The starting design is a 114-residue nanobody that sits against a helical surface of its target, the flagellar export chaperone FliS from Liquorilactobacillus.

Target sequence: MGYREVNNDYLRTQVMSASPIKLIIMLYEGAIKSLRIAERAIEDKDVPRAHRYLRSAKKIVNELKSSVDTTVEGDVPEQLVRLYEYCSNQLMVANLTKDTKPVDIVIHILNELLESWKKIATEK

Starting design: QVQLVESGGGLVQAEGSLRLSCLVSGDPGLIIVMGWYRQAPGKQREFVARIILGVLLDYADSVRGRFTISKDNSKKTLYLQMGSLQPEDTAVYYCRLSSGREYWGQGTQVTVSS

Predicted complex (target, then binder):
């Protein structure tokens, strides 16, 4: 009874009180984690494992793309959509070829944006 | 081939001002971040200022309110306007650009005399 309720309250606090930027950060971290696992799987020639984690990361990238508010003024929303589309395409290529180079490119892009979002999240 | 070339460094008195420029040549693709870092002798390179996705500005606490980062897309140039300079701002300043990969300039020396 108490363990399950305490665990749910902890998770609820993390998710329900998270700002939009903190939720985005969690998605980025999940995608990057999946990509690092996929890289190891590619190196180990574990094709089914590589496929699963590349697909998982690609789903997260597509979720991020669909969440962009394209009604916001300026070029930022369009640039962000184009970056996510590029990432999604690179993960498709990585999965077809089992090559880590497209995965490294996506990890670099996501880490760069993640650093930026983390900085914004800590500054008010 | 993408290259970053910094200019505008030099010797300046304390409380003075200086403007650094970073010219981008070649096509870097989709730019995520453009920014400035600096490295003083015997210290690790540290973040100074950056522009994220062309619009979001971020400054190190040590320079906030004194330095202004900006860009001019028509000239392919990133700027750092430095005001109220102090001796501790003395460093080599590096331009950084990140896209699908990372690019660095060779640096420009800024020396602030007391």
């Amino acid at each position: 009874m108490g363990y399950r309720e305490v665990n749910n309250d902890y998770l609820r606090t993390q998710v329900m009180s998270a700002s939009p930027i903190k939720l985005i950060i969690m998605l980025y971290e999940g995608a990057i984690k999946s990509l690092r696992i996929a890289e190891r799987a590619i190196e180990d020639k574990d094709v089914p494992r590589a496929h699963r984690y590349l697909r998982s990361a690609k789903k997260i990238v597509n979720e991020l793309k669909s969440s962009v508010d394209t009604t916001v003024e300026g070029d930022v929303p369009e640039q962000l959509v184009r970056l996510y589309e590029y990432c999604s395409n690179q993960l498709m290529v990585a999965n077809l070829t089992k090559d880590t180079k497209p995965v490294d490119i996506v990890i670099h892009i996501l880490n760069e944006l993640l650093e930026s979002w983390k900085k914004i999240a800590t500054e008010k | 081939q993408v290259q970053l070339v910094e200019s505008g460094g030099g010797l300046v008195q304390a409380e003075g001002s200086l403007r650094l420029s970073c010219l981008v040549s070649g096509d870097p693709g989709l730019i995520i971040v453009m920014g400035w870092y600096r490295q003083a002798p015997g210290k690790q390179r540290e973040f100074v200022a950056r522009i994220i996705l062309g619009v979001l500005l971020d400054y190190a606490d040590s320079v906030r309110g004194r330095f202004t980062i900006s860009k001019d897309n028509s000239k392919k140039t990133l700027y750092l306007q430095m005001g109220s300079l102090q001796p501790e701002d003395t460093a080599v300043y590096y331009c950084r650009l990140s896209s699908g990969r990372e690019y660095w300039g060779q640096g420009t020396q800024v020396t602030v005399s007391s």

Numbering is sequential along each chain and follows no antibody scheme. In the binder's CDR1, Leu30 rests on target Leu83, Ile32 lies among target Leu83, Ile109, Glu112 and Leu113, and Val33 meets that glutamate. In CDR2, Leu53 covers target Val76, Leu80 and Leu113, while Asp58 lies against target Lys119. In CDR3, Arg96 forms a salt bridge with target Glu112, and Ser98 hydrogen-bonds to target His108 and Glu112.

All structures and changes in binding described here are computed, not measured. Each trial is compared with the baseline, the best design up to that point.

Trial 1 introduces G100N, which is predicted to bind better than the starting design. The CDR3 glycine only grazes target Ile105, His108 and Ile109, whereas asparagine rests against target Tyr86. Binder Leu56 also gains contact with target Asn8. The added contact surface plausibly explains the gain, and G100N enters the baseline.

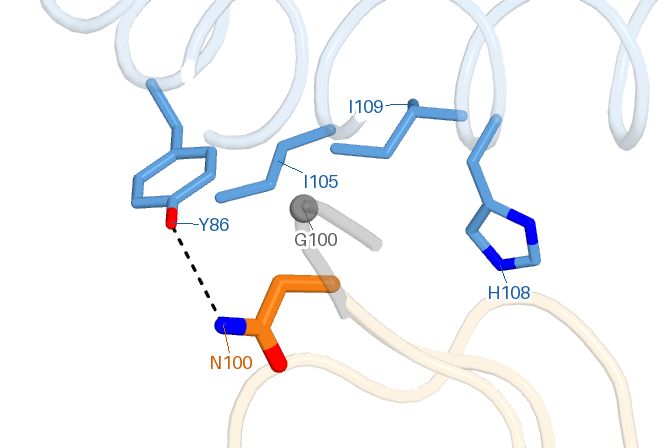
G100N with target Tyr86, Ile105, His108 and Ile109; in close-ups the old side chain is gray, the new one orange and target residues blue. These views use one predicted model apiece and draw its polar contacts as dashes; the discussion ignores those that don't recur across predictions.

Should L30F be made, as in trial 2, recognition of the target is expected to deteriorate. Both side chains contact target Arg82 and Leu83 from CDR1, so the ring finds no new partner, and binder Leu56 loses target Asn8. Leucine, which may fit this surface more easily, is retained.

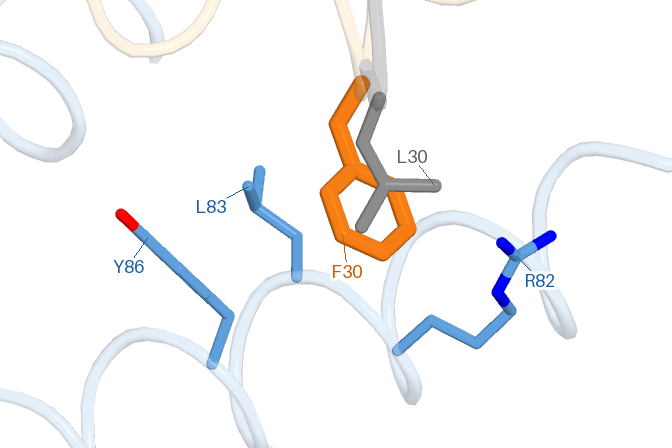
L30F with target Arg82, Leu83 and Tyr86.

Per the prediction, S98M in trial 3 greatly impairs recognition. The CDR3 serine hydrogen-bonds to target His108 and Glu112, and the methionine variant cannot be placed reliably on the target. A longer side chain without a hydroxyl probably suits this polar site poorly.

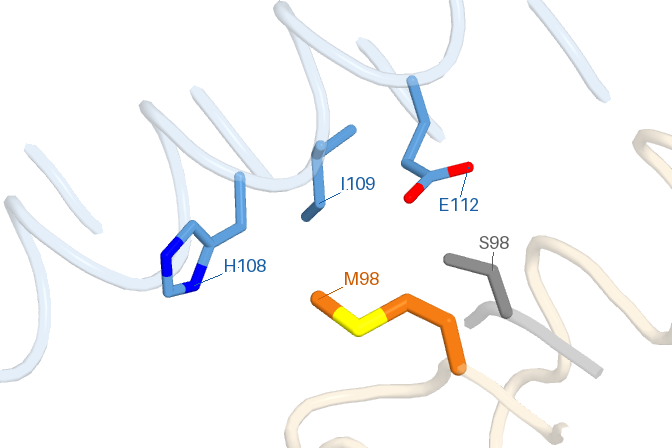
S98M with target His108, Ile109 and Glu112.

Relative to the baseline, D58W in trial 4 is predicted to bind far worse. The CDR2 aspartate forms a salt bridge with target Lys119, which a bulky, neutral indole cannot reproduce. No dependable complex emerges, so the effects of charge and size cannot be separated.

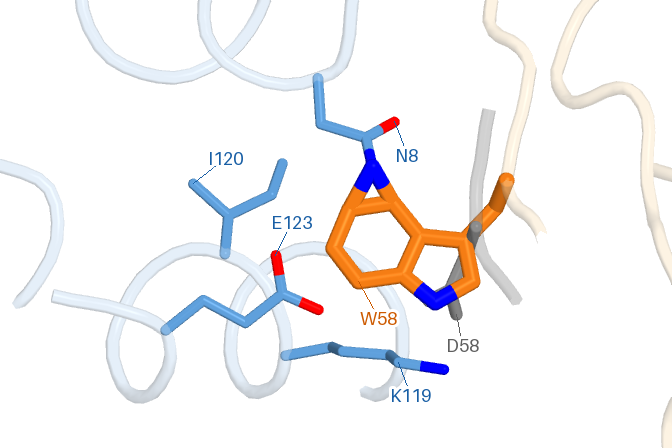
D58W with target Asn8, Lys119, Ile120 and Glu123.

With N100R, in trial 5, recognition is expected to deteriorate sharply. Arginine still reaches target Tyr86 from CDR3, but the binder shifts and its Leu56 leaves target Asn8. Touching the tyrosine is evidently not enough, and the longer, charged side chain may be harder to accommodate. Asparagine stays.

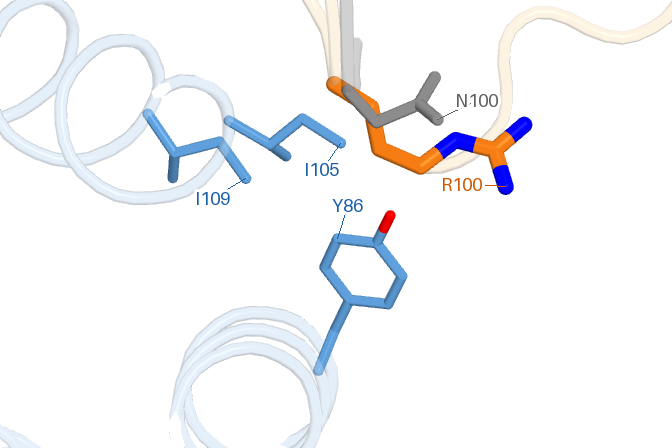
N100R with target Tyr86, Ile105 and Ile109.

As modelled in trial 6, V55R/L56P enhances recognition. In CDR2, Arg55 keeps the valine's contact with target Val76 and adds Tyr10, while Pro56 only brushes target Asn7 and Asn8, where leucine lay against Asn8, Leu11 and Ile120. The binder resettles, its Leu53 gaining contact and a backbone hydrogen bond with target Gln79 and its Leu57 meeting target Ser116. Neither substitution can be credited alone, and both join G100N in the baseline.

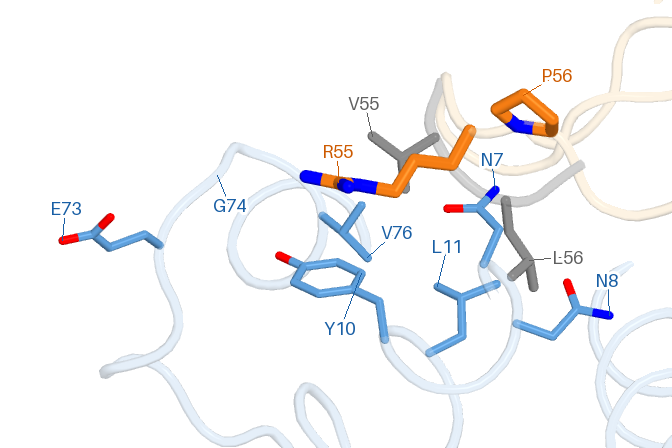
V55R/L56P with target residues including Asn7, Asn8, Tyr10, Leu11 and Val76.

Against this new baseline, I32L in trial 7 is predicted to bind far worse. The CDR1 isoleucine nestles among target Leu83, Ile109, Glu112 and Leu113, and its isomer yields no trustworthy placement. Since size and hydrophobicity hardly change, the patch probably depends on where the side chain branches.

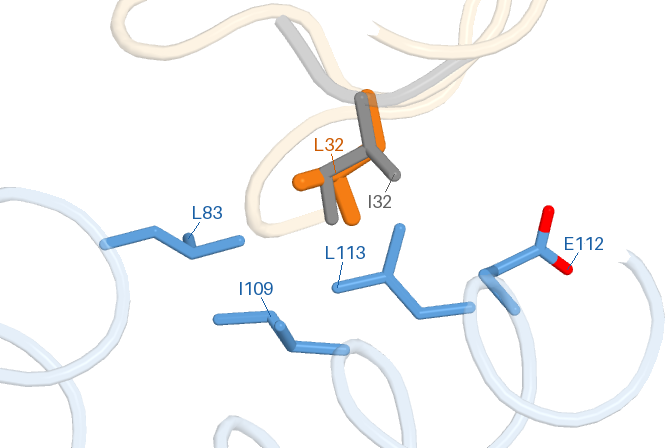
I32L with target Leu83, Ile109, Glu112 and Leu113.

Should S98N be made, as in trial 8, computed recognition falls steeply. Asparagine could in principle replace the serine's hydrogen bonds to target His108 and Glu112, yet the binder finds no well-defined position. Taken with methionine, this suggests that small size or exact hydroxyl geometry matters here.

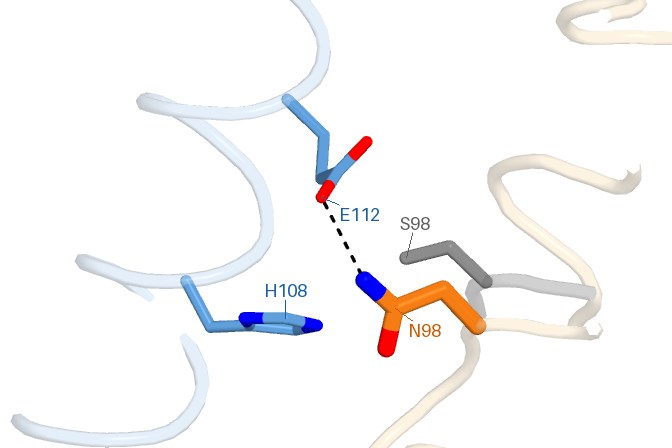
S98N with target His108 and Glu112.

Per the prediction, L53S/P56V in trial 9 severely impairs recognition. In the baseline's CDR2, Leu53 covers target Val76, Gln79 and Leu80, while Pro56 skims target Asn7 and Asn8. The variant's arrangement on the target is uncertain. Loss of the leucine's hydrophobic surface is the likelier cause, although the pair does not isolate it.

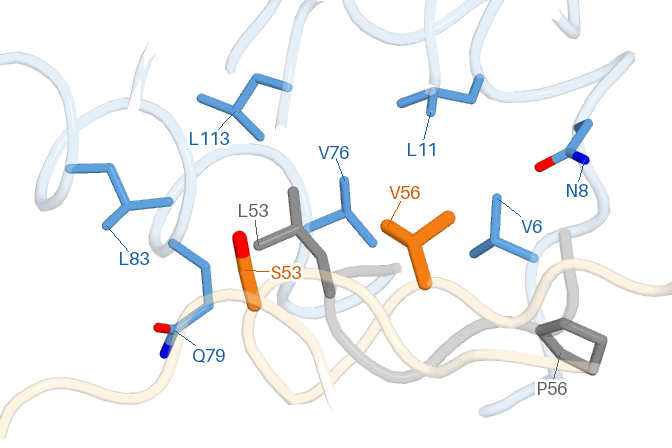
L53S/P56V with target residues including Asn8, Leu11, Val76 and Gln79.

Relative to the baseline, I31S/R55Y in trial 10 is predicted to bind far worse. In CDR1, Ile31 grazes target Gln79 and serine has no lasting partner. In CDR2, tyrosine trades the arginine's contacts with target Tyr10 and Val76 for Ser116, Lys119 and Ile120, hydrogen-bonding to Glu123 and, through the backbone, to Asn8. The binder moves, pairing its Gly54 backbone with target Tyr10, but its Leu53 and Leu57 lose backbone bonds and its Arg50 nears the like-charged target Lys119. These costs may outweigh the new contacts, and neither substitution is kept.

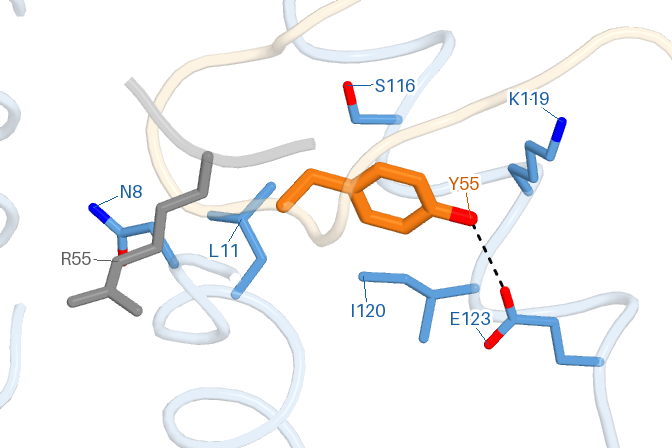
R55Y with target Asn8, Leu11, Ser116, Lys119, Ile120 and Glu123, the old binder laid onto the new pose.

If R55D is made, as in trial 11, recognition is expected to deteriorate greatly. Aspartate keeps target Val76 but loses Tyr10. The binder shifts, drawing its Leu57 off target Ser116 and Ile120 and bringing its Asp58 near the similarly negative target Glu123. Shorter reach and reversed charge may both contribute.

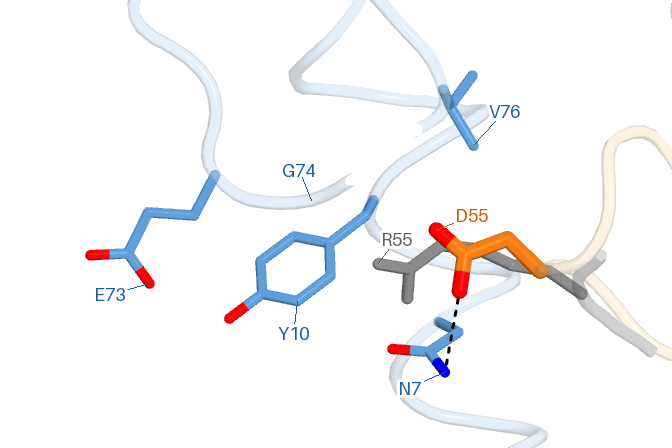
R55D with target Asn7, Tyr10, Glu73, Gly74 and Val76.

Trial 12 repeats L30F on the current baseline, and as modelled it again impairs recognition. The ring keeps target Leu83 and exchanges Arg82 for Gln79. Binder Ile32 loses target Glu112, and binder Leu57 loses its backbone bond to target Asn8, suggesting that extra bulk here disturbs the fit elsewhere.

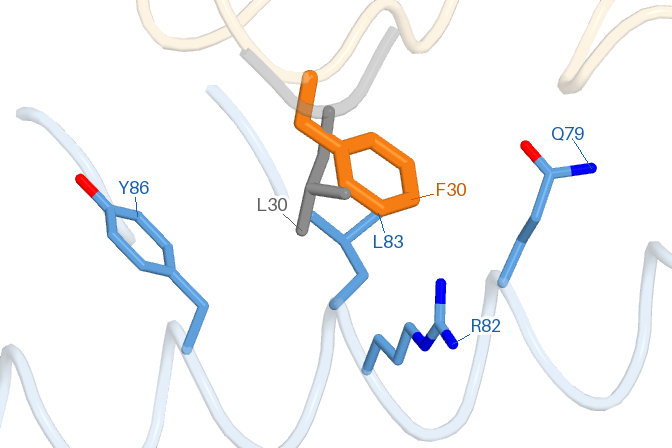
L30F with target Gln79, Arg82, Leu83 and Tyr86.

Compared with the baseline, S98I in trial 13 is predicted to bind far worse. A branched hydrocarbon side chain cannot hydrogen-bond to target His108 or Glu112 as serine does, and no credible complex results. Methionine, asparagine and isoleucine are all larger than serine, and all lack its hydroxyl.

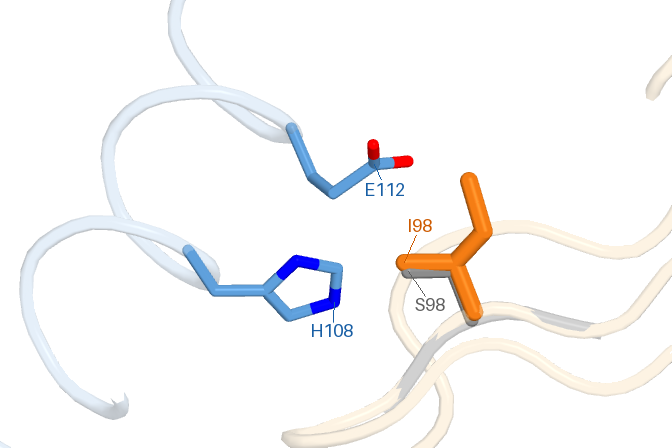
S98I with target His108 and Glu112, the variant laid onto the earlier design's pose.

Should V33H be made, as in trial 14, recognition is expected to decline markedly. The CDR1 valine now only lightly meets target Glu112 and Ser116, whereas histidine hydrogen-bonds to both, and binder Arg50 gains a salt bridge with target Glu115. However, the binder is displaced, and CDR2 loses backbone bonds to target Gln79 and Asn8 and the contact of its Arg55 with target Tyr10. Making room for the imidazole probably costs more than the new bonds return.

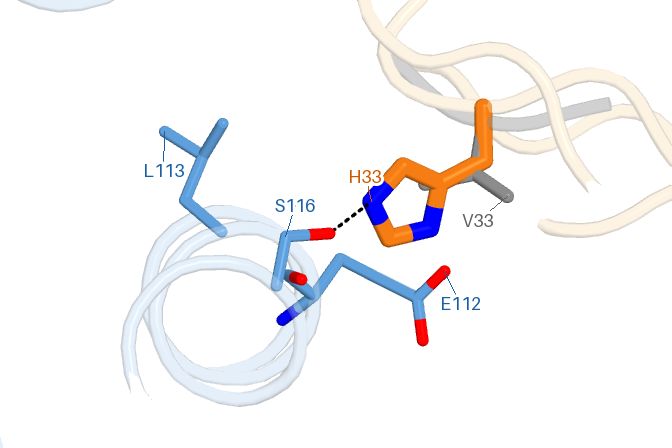
V33H with target Glu112, Leu113 and Ser116.

Per the prediction, D58R in trial 15 greatly impairs recognition. It replaces the acidic partner of target Lys119 with a positive charge, and the binder has no reliable placement. Repulsion may add to the damage, but the missing salt bridge is an explanation that also fits tryptophan.

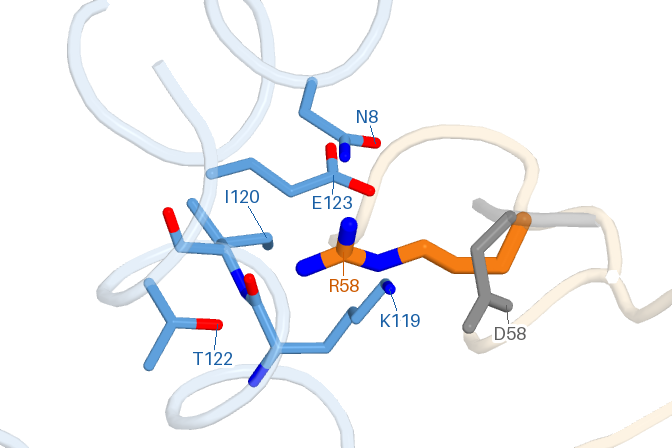
D58R with target Asn8, Lys119, Ile120, Thr122 and Glu123, the variant laid onto the earlier design's pose.

Relative to the baseline, R101F in trial 16 is computed to bind far worse. The CDR3 arginine scarcely reaches target His108, while phenylalanine lies against target Ile105. Binder Asn100 gains a hydrogen bond to target Tyr86, and binder Leu53 loses its backbone bond to target Gln79. These contacts do not explain so large a decline.

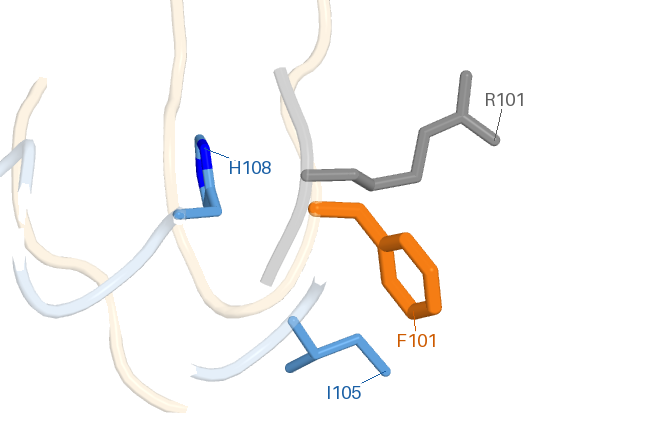
R101F with target Ile105 and His108.

With D58T, in trial 17, recognition is expected to deteriorate severely. Threonine is small and polar but cannot form the salt bridge to target Lys119, and the complex is again poorly defined. Bulk alone is therefore an unlikely explanation at this position, as all three replacements remove the negative charge.

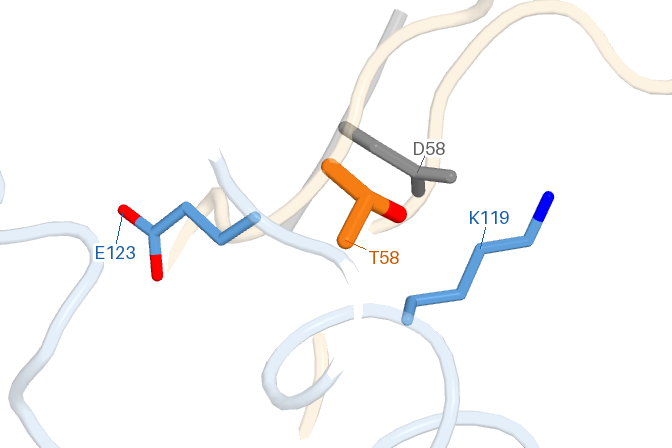
D58T with target Lys119 and Glu123.

As modelled in trial 18, I31H/S99N strongly impairs recognition. Beforehand, Ile31 in CDR1 just reaches target Gln79, and Ser99 in CDR3 makes a backbone hydrogen bond to target His108. Afterwards no convincing arrangement is found. Neither contact obviously requires the original side chain, so the cause is unresolved, and the baseline stands.

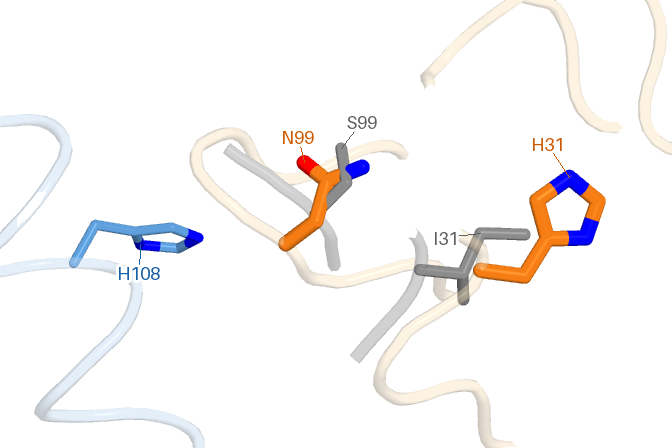
I31H/S99N with target His108, the variant laid onto the earlier design's pose.

Relative to the baseline, L57P in trial 19 is predicted to bind better. The CDR2 leucine touches target Ser116, Lys119 and Ile120 and makes a backbone bond to target Asn8, whereas proline has no persistent contact. The binder shifts so that its Gly54 pairs backbone to backbone with target Tyr10 and Leu11, and its Arg55 forms a salt bridge with target Asp9 while leaving Tyr10. Binder Ile52 loses target Ser116, and binder Leu53 its bond to target Gln79. Proline restricts the backbone and probably helps indirectly, by shaping the loop. The substitution is kept.

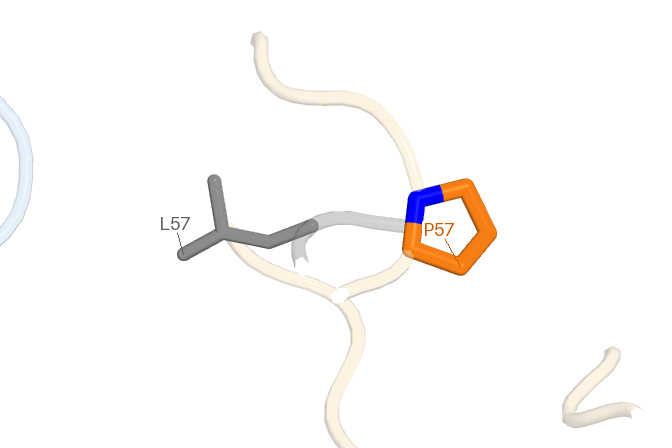
L57P with the old binder laid onto the new pose and no target residue close enough to be drawn.

The best design overall carries V55R/L56P/L57P/G100N. It is predicted to bind far better than the starting design, and its interface is modelled with confidence.

Final design: QVQLVESGGGLVQAEGSLRLSCLVSGDPGLIIVMGWYRQAPGKQREFVARIILGRPPDYADSVRGRFTISKDNSKKTLYLQMGSLQPEDTAVYYCRLSSNREYWGQGTQVTVSS

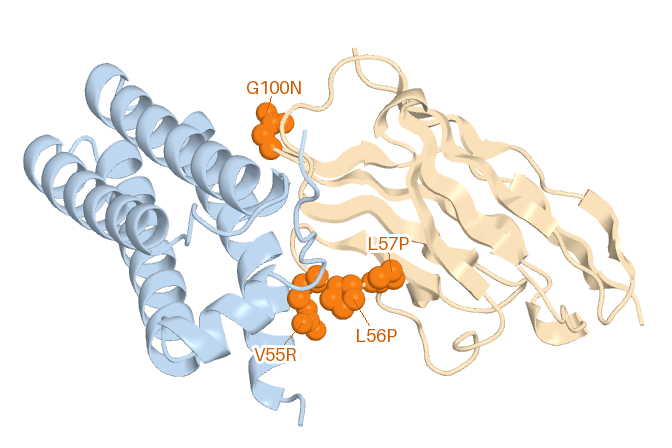
The whole final complex, with the target pale blue, the binder pale orange and the side chains that differ from the start as orange spheres.

Against FliS, the predictions favor aliphatic side chains on the helical surface: binder Leu30 on target Arg82 and Leu83, binder Ile32 among target Leu83, Ile109 and Leu113, and binder Leu53 on target Val76 and Leu80. Beside these they favor a small hydroxyl at binder position 98 for target His108 and Glu112, an acid at 58 for target Lys119, and a compact neutral amide at 100 against target Tyr86. Binder Arg96 retains its salt bridge to target Glu112, although no trial varies it.

In CDR2 they favor Gly54 and Arg55 followed by two prolines. This arrangement offers backbone hydrogen bonds to target Tyr10 and Leu11 and lets the arginine bridge target Asp9 and Glu123, despite the nearby positive charge of target Arg12.

The predictions disfavor added bulk at binder positions 30, 33 and 98, altered branching at 32, loss of the charge at 58, aspartate at 55, arginine at 100 and phenylalanine at 101. Extra local contacts can accompany weaker predicted binding, so a side chain is best judged by how the whole binder sits once it is in place.